Questions about a small helical binder and a phage head-to-tail stopper

The target is a head-to-tail stopper from Microbacteriaceae, possibly only one domain of it; proteins of this name sit where the head and tail of a phage join. Every structure and every effect on binding described here is computed, and none is an experimental finding.

Target sequence: MEFTDEFVRERARLIPDAYNPDDTAETWDDPETATFAGYFDSQGSTDTVTVGREQTLSTSLLVLTDPHADVKRGDRIRQGPRLWHVVGFPDVPKNPFTGWTPGTFVTLREDLG

Starting binder, 63 residues: SKEEKIEEIYEKAIESEKVIKEALFAYGEKNGIDPEKTMRIYAIIFSAMMEEAEKTAEEIRKQ

Predicted structure:
């Protein structure tokens, strides 16, 4: 689709736990990245930003045009100065009559700090 | 240009989906419908409408 933007998926790397090397811990010090084309399903009503308000009470739906996008709950999505957390489980909904899909639906909550 | 017309078709489709999304979730909340069911219905409608936008864009590319 010609109207998409680029989004960077970030995923924590697994490293040995500092106190118990038989266990693992997550690090964000050089996250695994992948780039996907996508767009939000709508503009506006959840985009009104005041510190500590609307964005903590709502989620956004990002559509990634790759129906096989490797995105999981716990990943982050970055676009320029904006950062979101992937919440819920990504899904690939289809037109039930044709089987056509717009891609991978990713529910996001913006990280406003 | 063709590219501008195609982009406008997708933008209008996404804008119209906002209206549908708001109406579906308002109805579901008012009537106590499971939000997961409302989301599934919305996803089906979104997919069908975006498919039609894609078909229209393809027709323009062929002109």
């Amino acid at each position: 689709m010609e109207f998409t933007d680029e989004f960077v998926r970030e995923r924590a790397r697994l490293i040995p736990d500092a106190y118990n090397p038989d266990d693992t811990a997550e690090t964000w010090d050089d996250p695994e990245t992948a780039t996907f084309a996508g767009y939000f399903d709508s503009q506006g009503s959840t985009d009104t930003v005041t510190v500590g308000r609307e964005q903590t009470l709502s989620t956004s739906l990002l559509v990634l045009t790759d129906p096989h996008a490797d995105v999981k709950r716990g990943d982050r999505i970055r676009q320029g100065p904006r950062l979101w957390h992937v919440v819920g489980f990504p899904d690939v909904p289809k037109n039930p009559f044709t089987g056509w899909t717009p891609g991978t639906f990713v529910t996001l909550r913006e990280d406003l700090g | 240009s063709k590219e501008e017309k195609i982009e406008e078709i997708y933008e209008k489709a996404i804008e119209s989906e906002k209206v549908i999304k708001e109406a579906l979730f308002a109805y579901g909340e008012k009537n106590g419908i499971d939000p997961e069911k409302t989301m599934r219905i919305y996803a089906i409608i979104f997919s069908a409408m975006m498919e039609e936008a894609e078909k229209t864009a393809e027709e323009i590319r062929k002109q």

How does the starting design sit? It lays two helices against the target. On helix 1, binder Y10 rests on target F3, I14 on Y39 and K18 on S42, while K21 forms a salt bridge with D41. On helix 2, F46 fills a pocket formed by target Y39, D41, V63, P102 and F105. Near it, A43 meets P93 and F105, I44 meets P96, S47 meets K94 and P102, and M50 meets Y39 and W100. Y42 hydrogen-bonds to D41. E51 hydrogen-bonds to N95 and T98 and lies against W100, which E54 also touches. This design is the first incumbent; each mutant below is compared with the incumbent of its moment.

What does a swap of A to T at position 48, on helix 2, do?
Prediction: it is expected to hurt, and the incumbent stays. A48 makes only marginal contact with target N95, and with T48 the model no longer settles on a reliable placement. Threonine is bulkier than alanine, so there may be little spare room here.

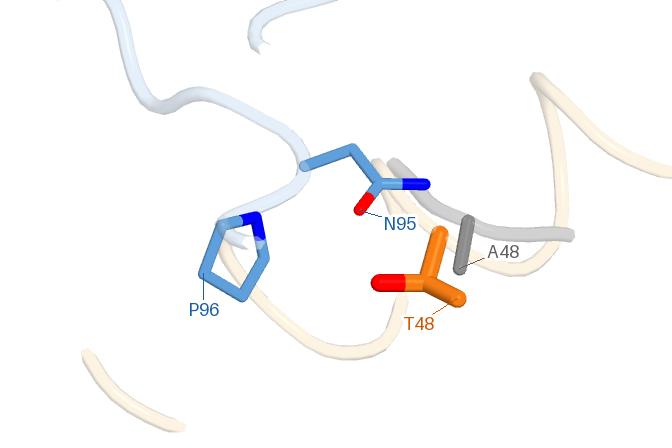
A to T at position 48, old side chain gray and new one orange, with target N95 and P96 in blue. These views use one predicted model apiece and draw its polar contacts as dashes; the discussion ignores those that don't recur across predictions.

What if three swaps arrive together: K to E at position 12, K to Y at position 18 and A to L at position 43?
Prediction: affinity increases by a large margin, and this mutant becomes the incumbent. Y18 keeps the old lysine's contact with target S42 and adds T46. L43 still meets P93 and F105, with a larger greasy side chain. E12, like K12, has no steady contact. The whole pose also shifts, so the gain cannot be assigned to any one swap; more apolar surface at 43 is a plausible contributor.

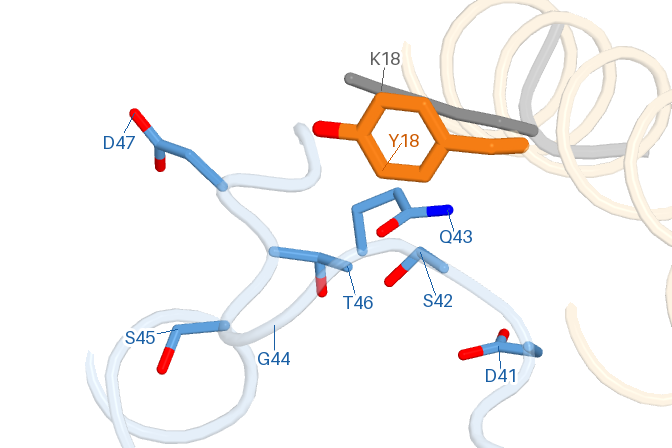
K to Y at position 18, with target D41, S42, Q43, G44, S45, T46 and D47.

How does the new incumbent take F to Y at position 46 together with R to Q at position 61, both on helix 2?
Prediction: the pair is severely damaging and is dropped. F46 had been packed against target Y39, D41, V63 and F105, and R61 had paired with E2; the mutant has no dependable pose. Tyrosine brings a polar group into a largely apolar pocket, and glutamine lacks arginine's charge, but this pair alone cannot say which matters more.

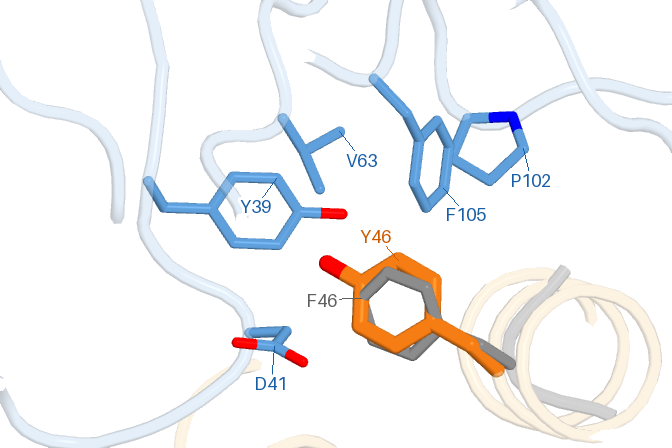
F to Y at position 46, laid onto the earlier design's pose, with target Y39, D41, V63, P102 and F105.

Would I to W at position 14, joined by P to M at position 35, suit the interface?
Prediction: predicted affinity decreases, so neither swap is kept. W14 still touches target F3 and Y39 but gives up D41, and M35 loses P35's faint contact with V51. Y10 and M50 both gain M1, yet binder E17 now lies close to D41, where like charges should repel. That may be part of the cost, though the two swaps are not separated.

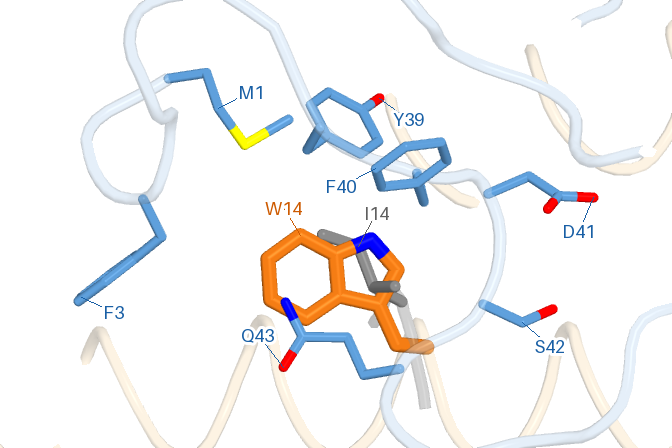
I to W at position 14, with target M1, F3, Y39, F40, D41, S42 and Q43.

What does R to F at position 61 do by itself?
Prediction: it is expected to hurt badly, and the incumbent stands. R61 forms a salt bridge with target E2. Phenylalanine has no charge to offer in return, which probably matters, and the model loses its confident placement of the binder.

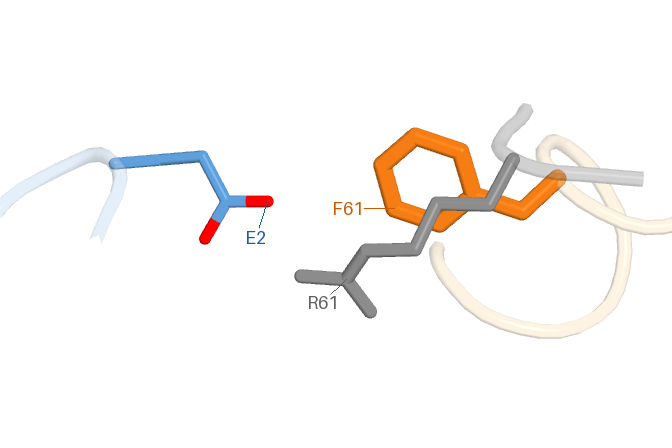
R to F at position 61, laid onto the earlier design's pose, with target E2.

And F to L at position 46, also alone?
Prediction: this is strongly damaging, and F46 remains. Leucine is greasy too, but it is smaller and not aromatic, so it likely fills the space between target Y39, D41, V63 and F105 less well. No trustworthy pose survives.

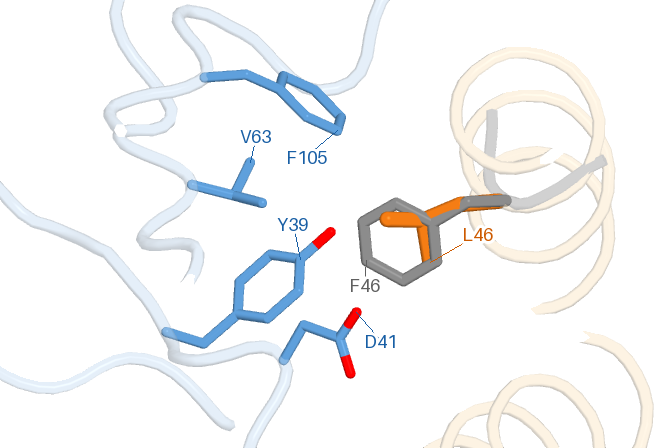
F to L at position 46, with target Y39, D41, V63 and F105.

What about Y to W at position 10, E to Y at position 29 and F to K at position 46 in one mutant?
Prediction: predicted affinity falls steeply, and all three are discarded. Before the swaps, Y10 sits on target F3, E29 on T50 and F46 in its usual pocket; afterward none has a reliable position. A charged lysine is a poor match for the apolar side chains around position 46, but the effects of W10 and Y29 remain unknown.

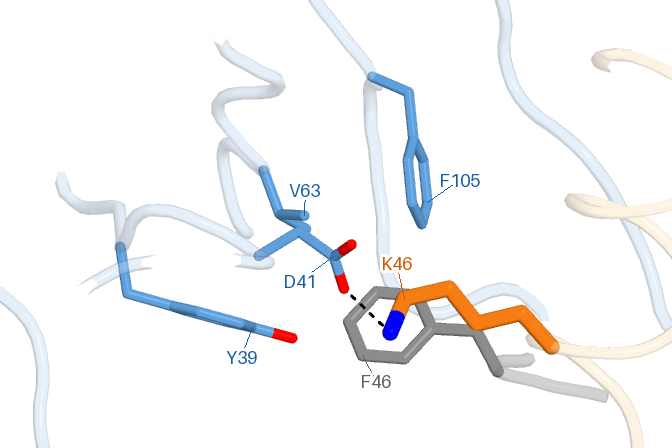
F to K at position 46, with target Y39, D41, V63 and F105.

Is E to I at position 54, near the end of helix 2, an acceptable swap?
Prediction: it is disadvantageous, and E54 is retained. I54 keeps the contact with target W100 and even adds M1, so counting neighbors does not explain the drop. The loss of glutamate's charge and polarity may.

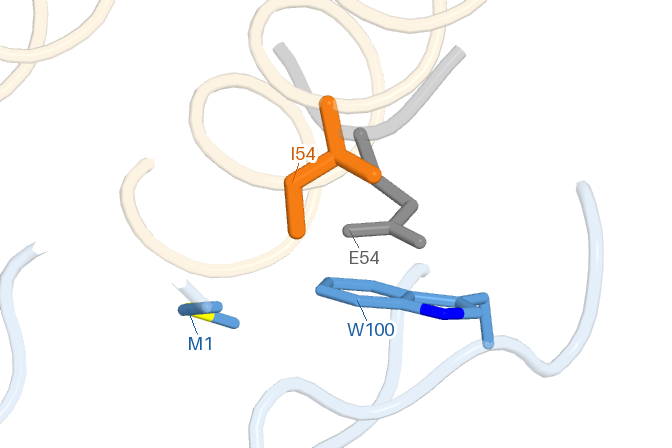
E to I at position 54, with target M1 and W100.

What follows from E to K at position 51 with K to E at position 55?
Prediction: the double mutant is expected to hurt greatly and goes no further. E51 hydrogen-bonds to target N95 and T98 and packs on T98 and W100, whereas K55 touches nothing steadily. With the charges exchanged, the model finds no secure pose. Reversing the charge at 51 is the likelier culprit, though K55E is not tested apart from it.

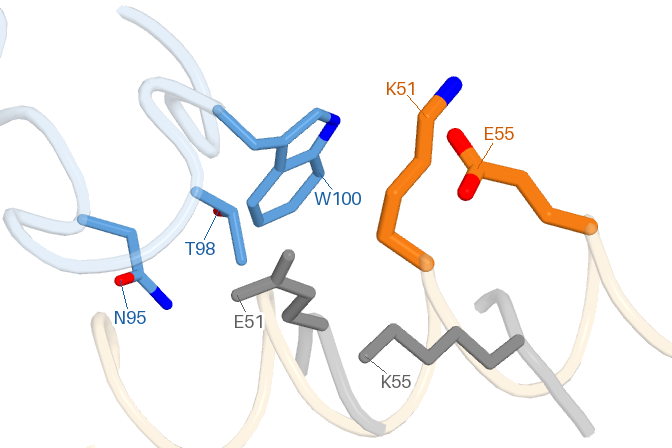
E to K at position 51 and K to E at position 55, with target N95, T98 and W100.

What do E to G at position 17 and G to A at position 28, both on helix 1, do together?
Prediction: the pair is advantageous and is carried forward as the incumbent. Neither position steadily touches the target before or after, and F46 even loses its contact with V63. The contacts therefore do not explain the gain, nor do they show which swap provides it.

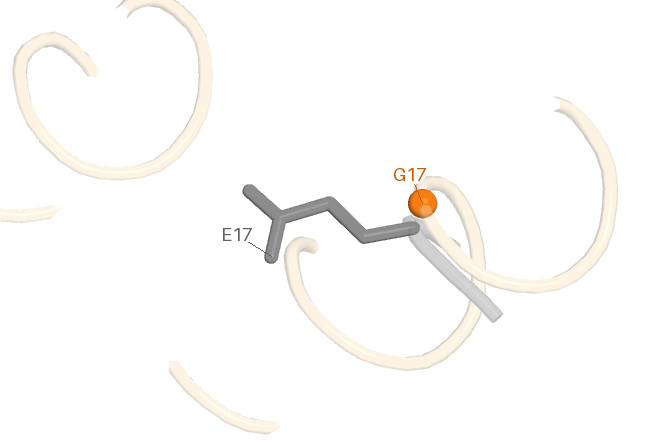
E to G at position 17, with no target residue close enough to be drawn.

Does K to R at position 30, on helix 1, change anything?
Prediction: the swap is tolerated, with binding about level, and the incumbent keeps K30. Neither side chain has a steady target contact, and both are positively charged, which fits the flat result.

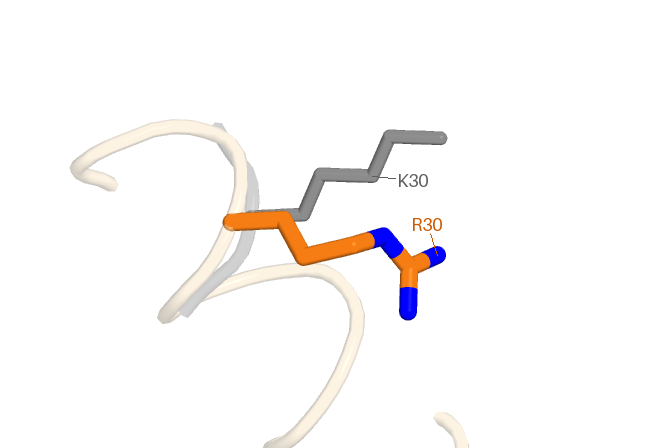
K to R at position 30, with no target residue close enough to be drawn.

How does V to R at position 19, on helix 1, fare?
Prediction: it is expected to help, and R19 joins the incumbent. The residue itself reaches nothing on the target in either form. Elsewhere Y18 picks up D41 and M50 picks up P102. R19 may act indirectly, perhaps because a charged residue suits a solvent-facing position better than valine does.

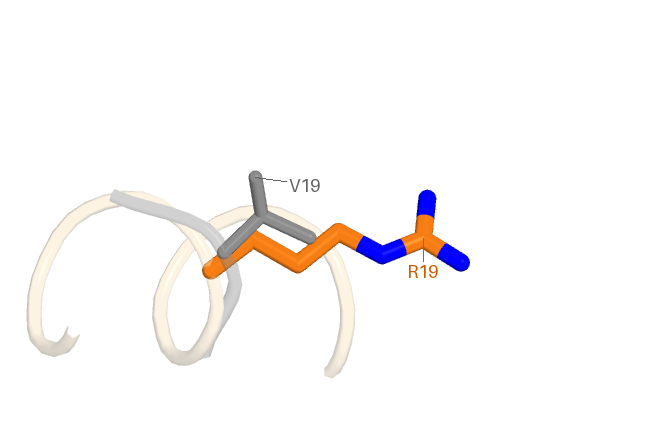
V to R at position 19, with no target residue close enough to be drawn.

With R19 in place, does K to R at position 30 behave differently?
Prediction: no real change is expected, and K30 stays once more. The position still lacks steady target contact, and the positive charge is still conserved.

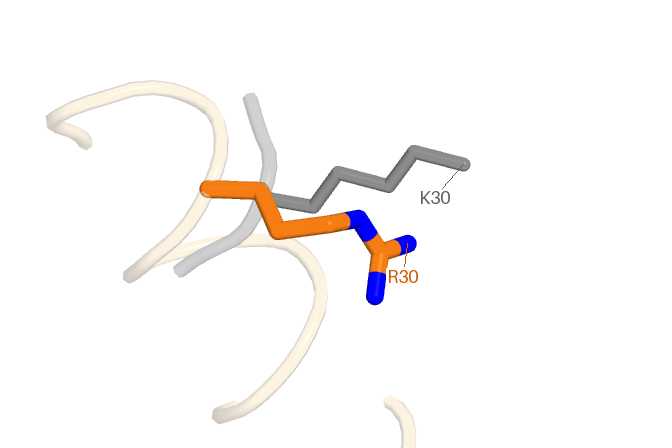
K to R at position 30 in the later design, with no target residue close enough to be drawn.

What about Y to K at position 18 plus E to Y at position 51?
Prediction: the combination is profoundly damaging, and the incumbent is unchanged. K18 keeps target S42 but loses D41; Y51 still packs on T98 and W100 but loses the hydrogen bonds to N95 and T98. S47 also lets go of K94. Packing at 51 without those polar links seems insufficient, although K18 may share the blame.

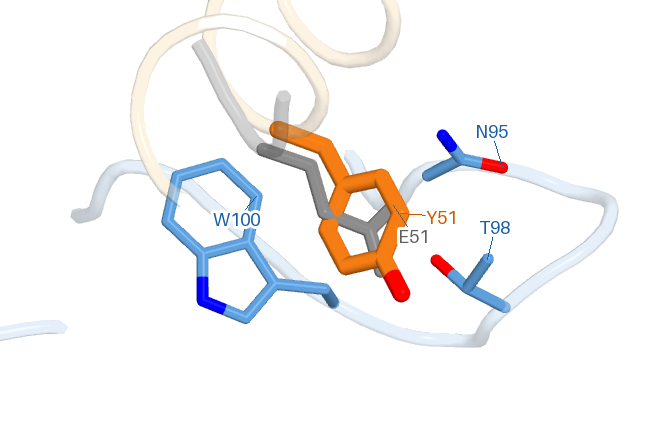
E to Y at position 51, with target N95, T98 and W100.

Can A to V at position 13, on helix 1, matter?
Prediction: predicted affinity increases, and V13 is kept in the incumbent. It has no steady target contact of its own. Around it, Y18 now packs on and hydrogen-bonds to D47, and K21 forms a salt bridge with D47, while I14 loses F3 and M50 loses P102. The new polar links near D47 may outweigh those losses; how V13 brings them about is not clear.

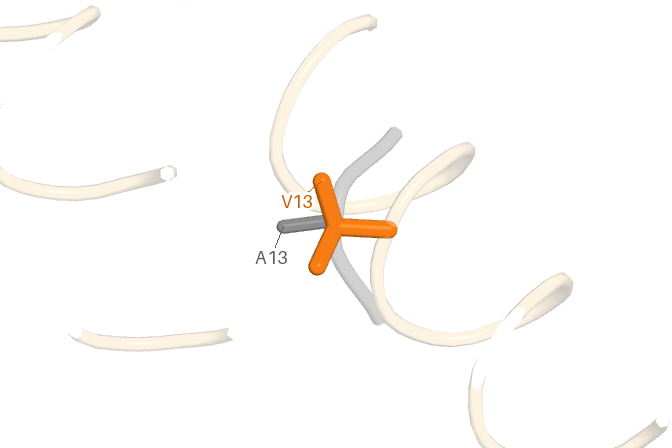
A to V at position 13, with no target residue close enough to be drawn.

What happens with K to D at position 30, Y to H at position 42 and E to Q at position 51 together?
Prediction: the trio is expected to hurt very much, and none is adopted. Y42 had hydrogen-bonded to target D41 and E51 to N95 and T98; K30 had no steady partner. The mutant's pose is unreliable. Q51 is close to glutamate in size but uncharged, so the lost charge may count, yet the three swaps cannot be told apart.

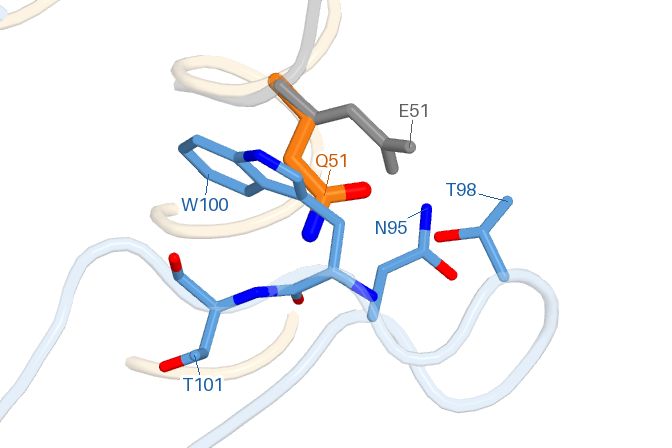
E to Q at position 51, laid onto the earlier design's pose, with target N95, T98, W100 and T101.

Do I to L at position 14 and R to I at position 19 work as a pair?
Prediction: they are disadvantageous, and I14 and R19 both remain. L14 gains target F3 and keeps Y39 and D41 but gives up S42. Nearby, E7 loses F3, Y10 loses M1, and Y18 loses its hydrogen bond to D47. Those losses may explain the decline, but either swap could be behind them.

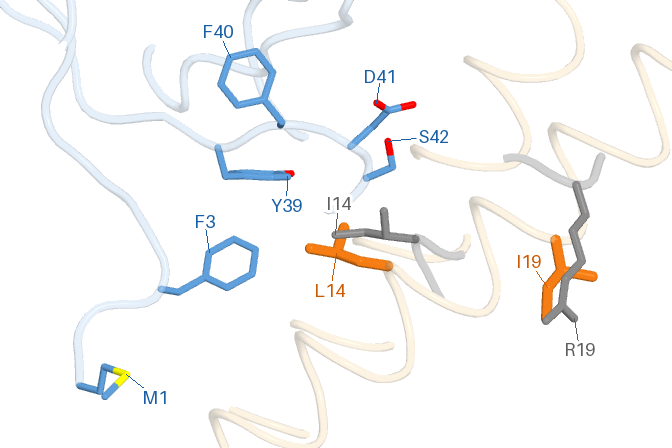
I to L at position 14 and R to I at position 19, with target M1, F3, Y39, F40, D41 and S42.

Finally, what does E to M at position 51 do on its own?
Prediction: it is heavily damaging, and E51 is kept. Methionine is similar in length but cannot replace glutamate's charge or its hydrogen bonds to target N95 and T98. The model again gives no confident placement.

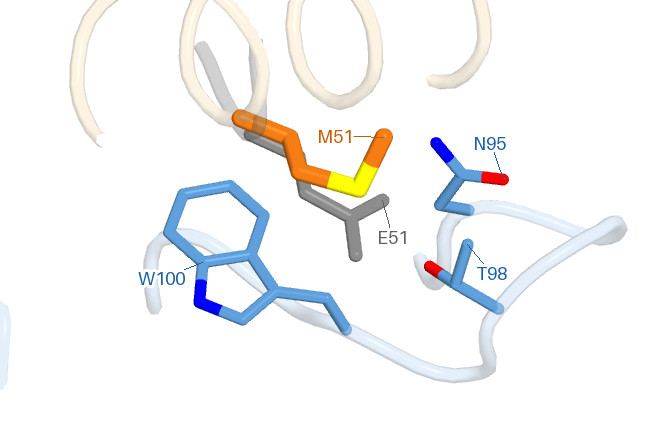
E to M at position 51, with target N95, T98 and W100.

Which design stands at the end? It is the incumbent carrying E12, V13, G17, Y18, R19, A28 and L43, and its binding is predicted to be far better than the start's.

Final sequence: SKEEKIEEIYEEVIESGYRIKEALFAYAEKNGIDPEKTMRIYLIIFSAMMEEAEKTAEEIRKQ

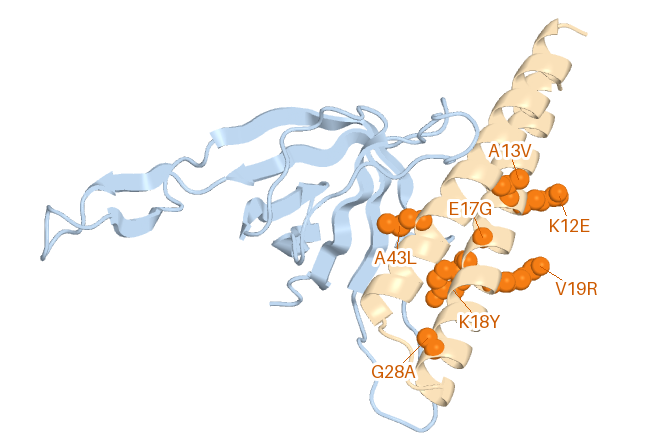
The whole final complex, target pale blue and binder pale orange, with side chains that differ from the start as orange spheres.

What does this target want from a binder? The predictions favor an aromatic, apolar F46 in the pocket around Y39, D41 and F105: leucine alone fails there, and tyrosine and lysine fail in combinations. They favor glutamate at 51, facing N95, T98 and W100; methionine alone fails, as do lysine, tyrosine and glutamine alongside other swaps. A positive charge at 61 suits E2, and glutamate suits 54 better than isoleucine.

On helix 1, the predictions favor isoleucine at 14, less certainly because both alternatives came with partners. Tyrosine at 18 and leucine at 43 belong to a strongly improved trio, so their separate worth is open. K21 and Y42 answer the acidic D41, though K21 is never varied and Y42 only in company. Position 48 is best left small. Away from the contacts, V13 and R19 each help, and K30 tolerates arginine. What to avoid, then, is trading away the charges at 51 and 61, or the aromatic ring at 46, for side chains that merely fill space.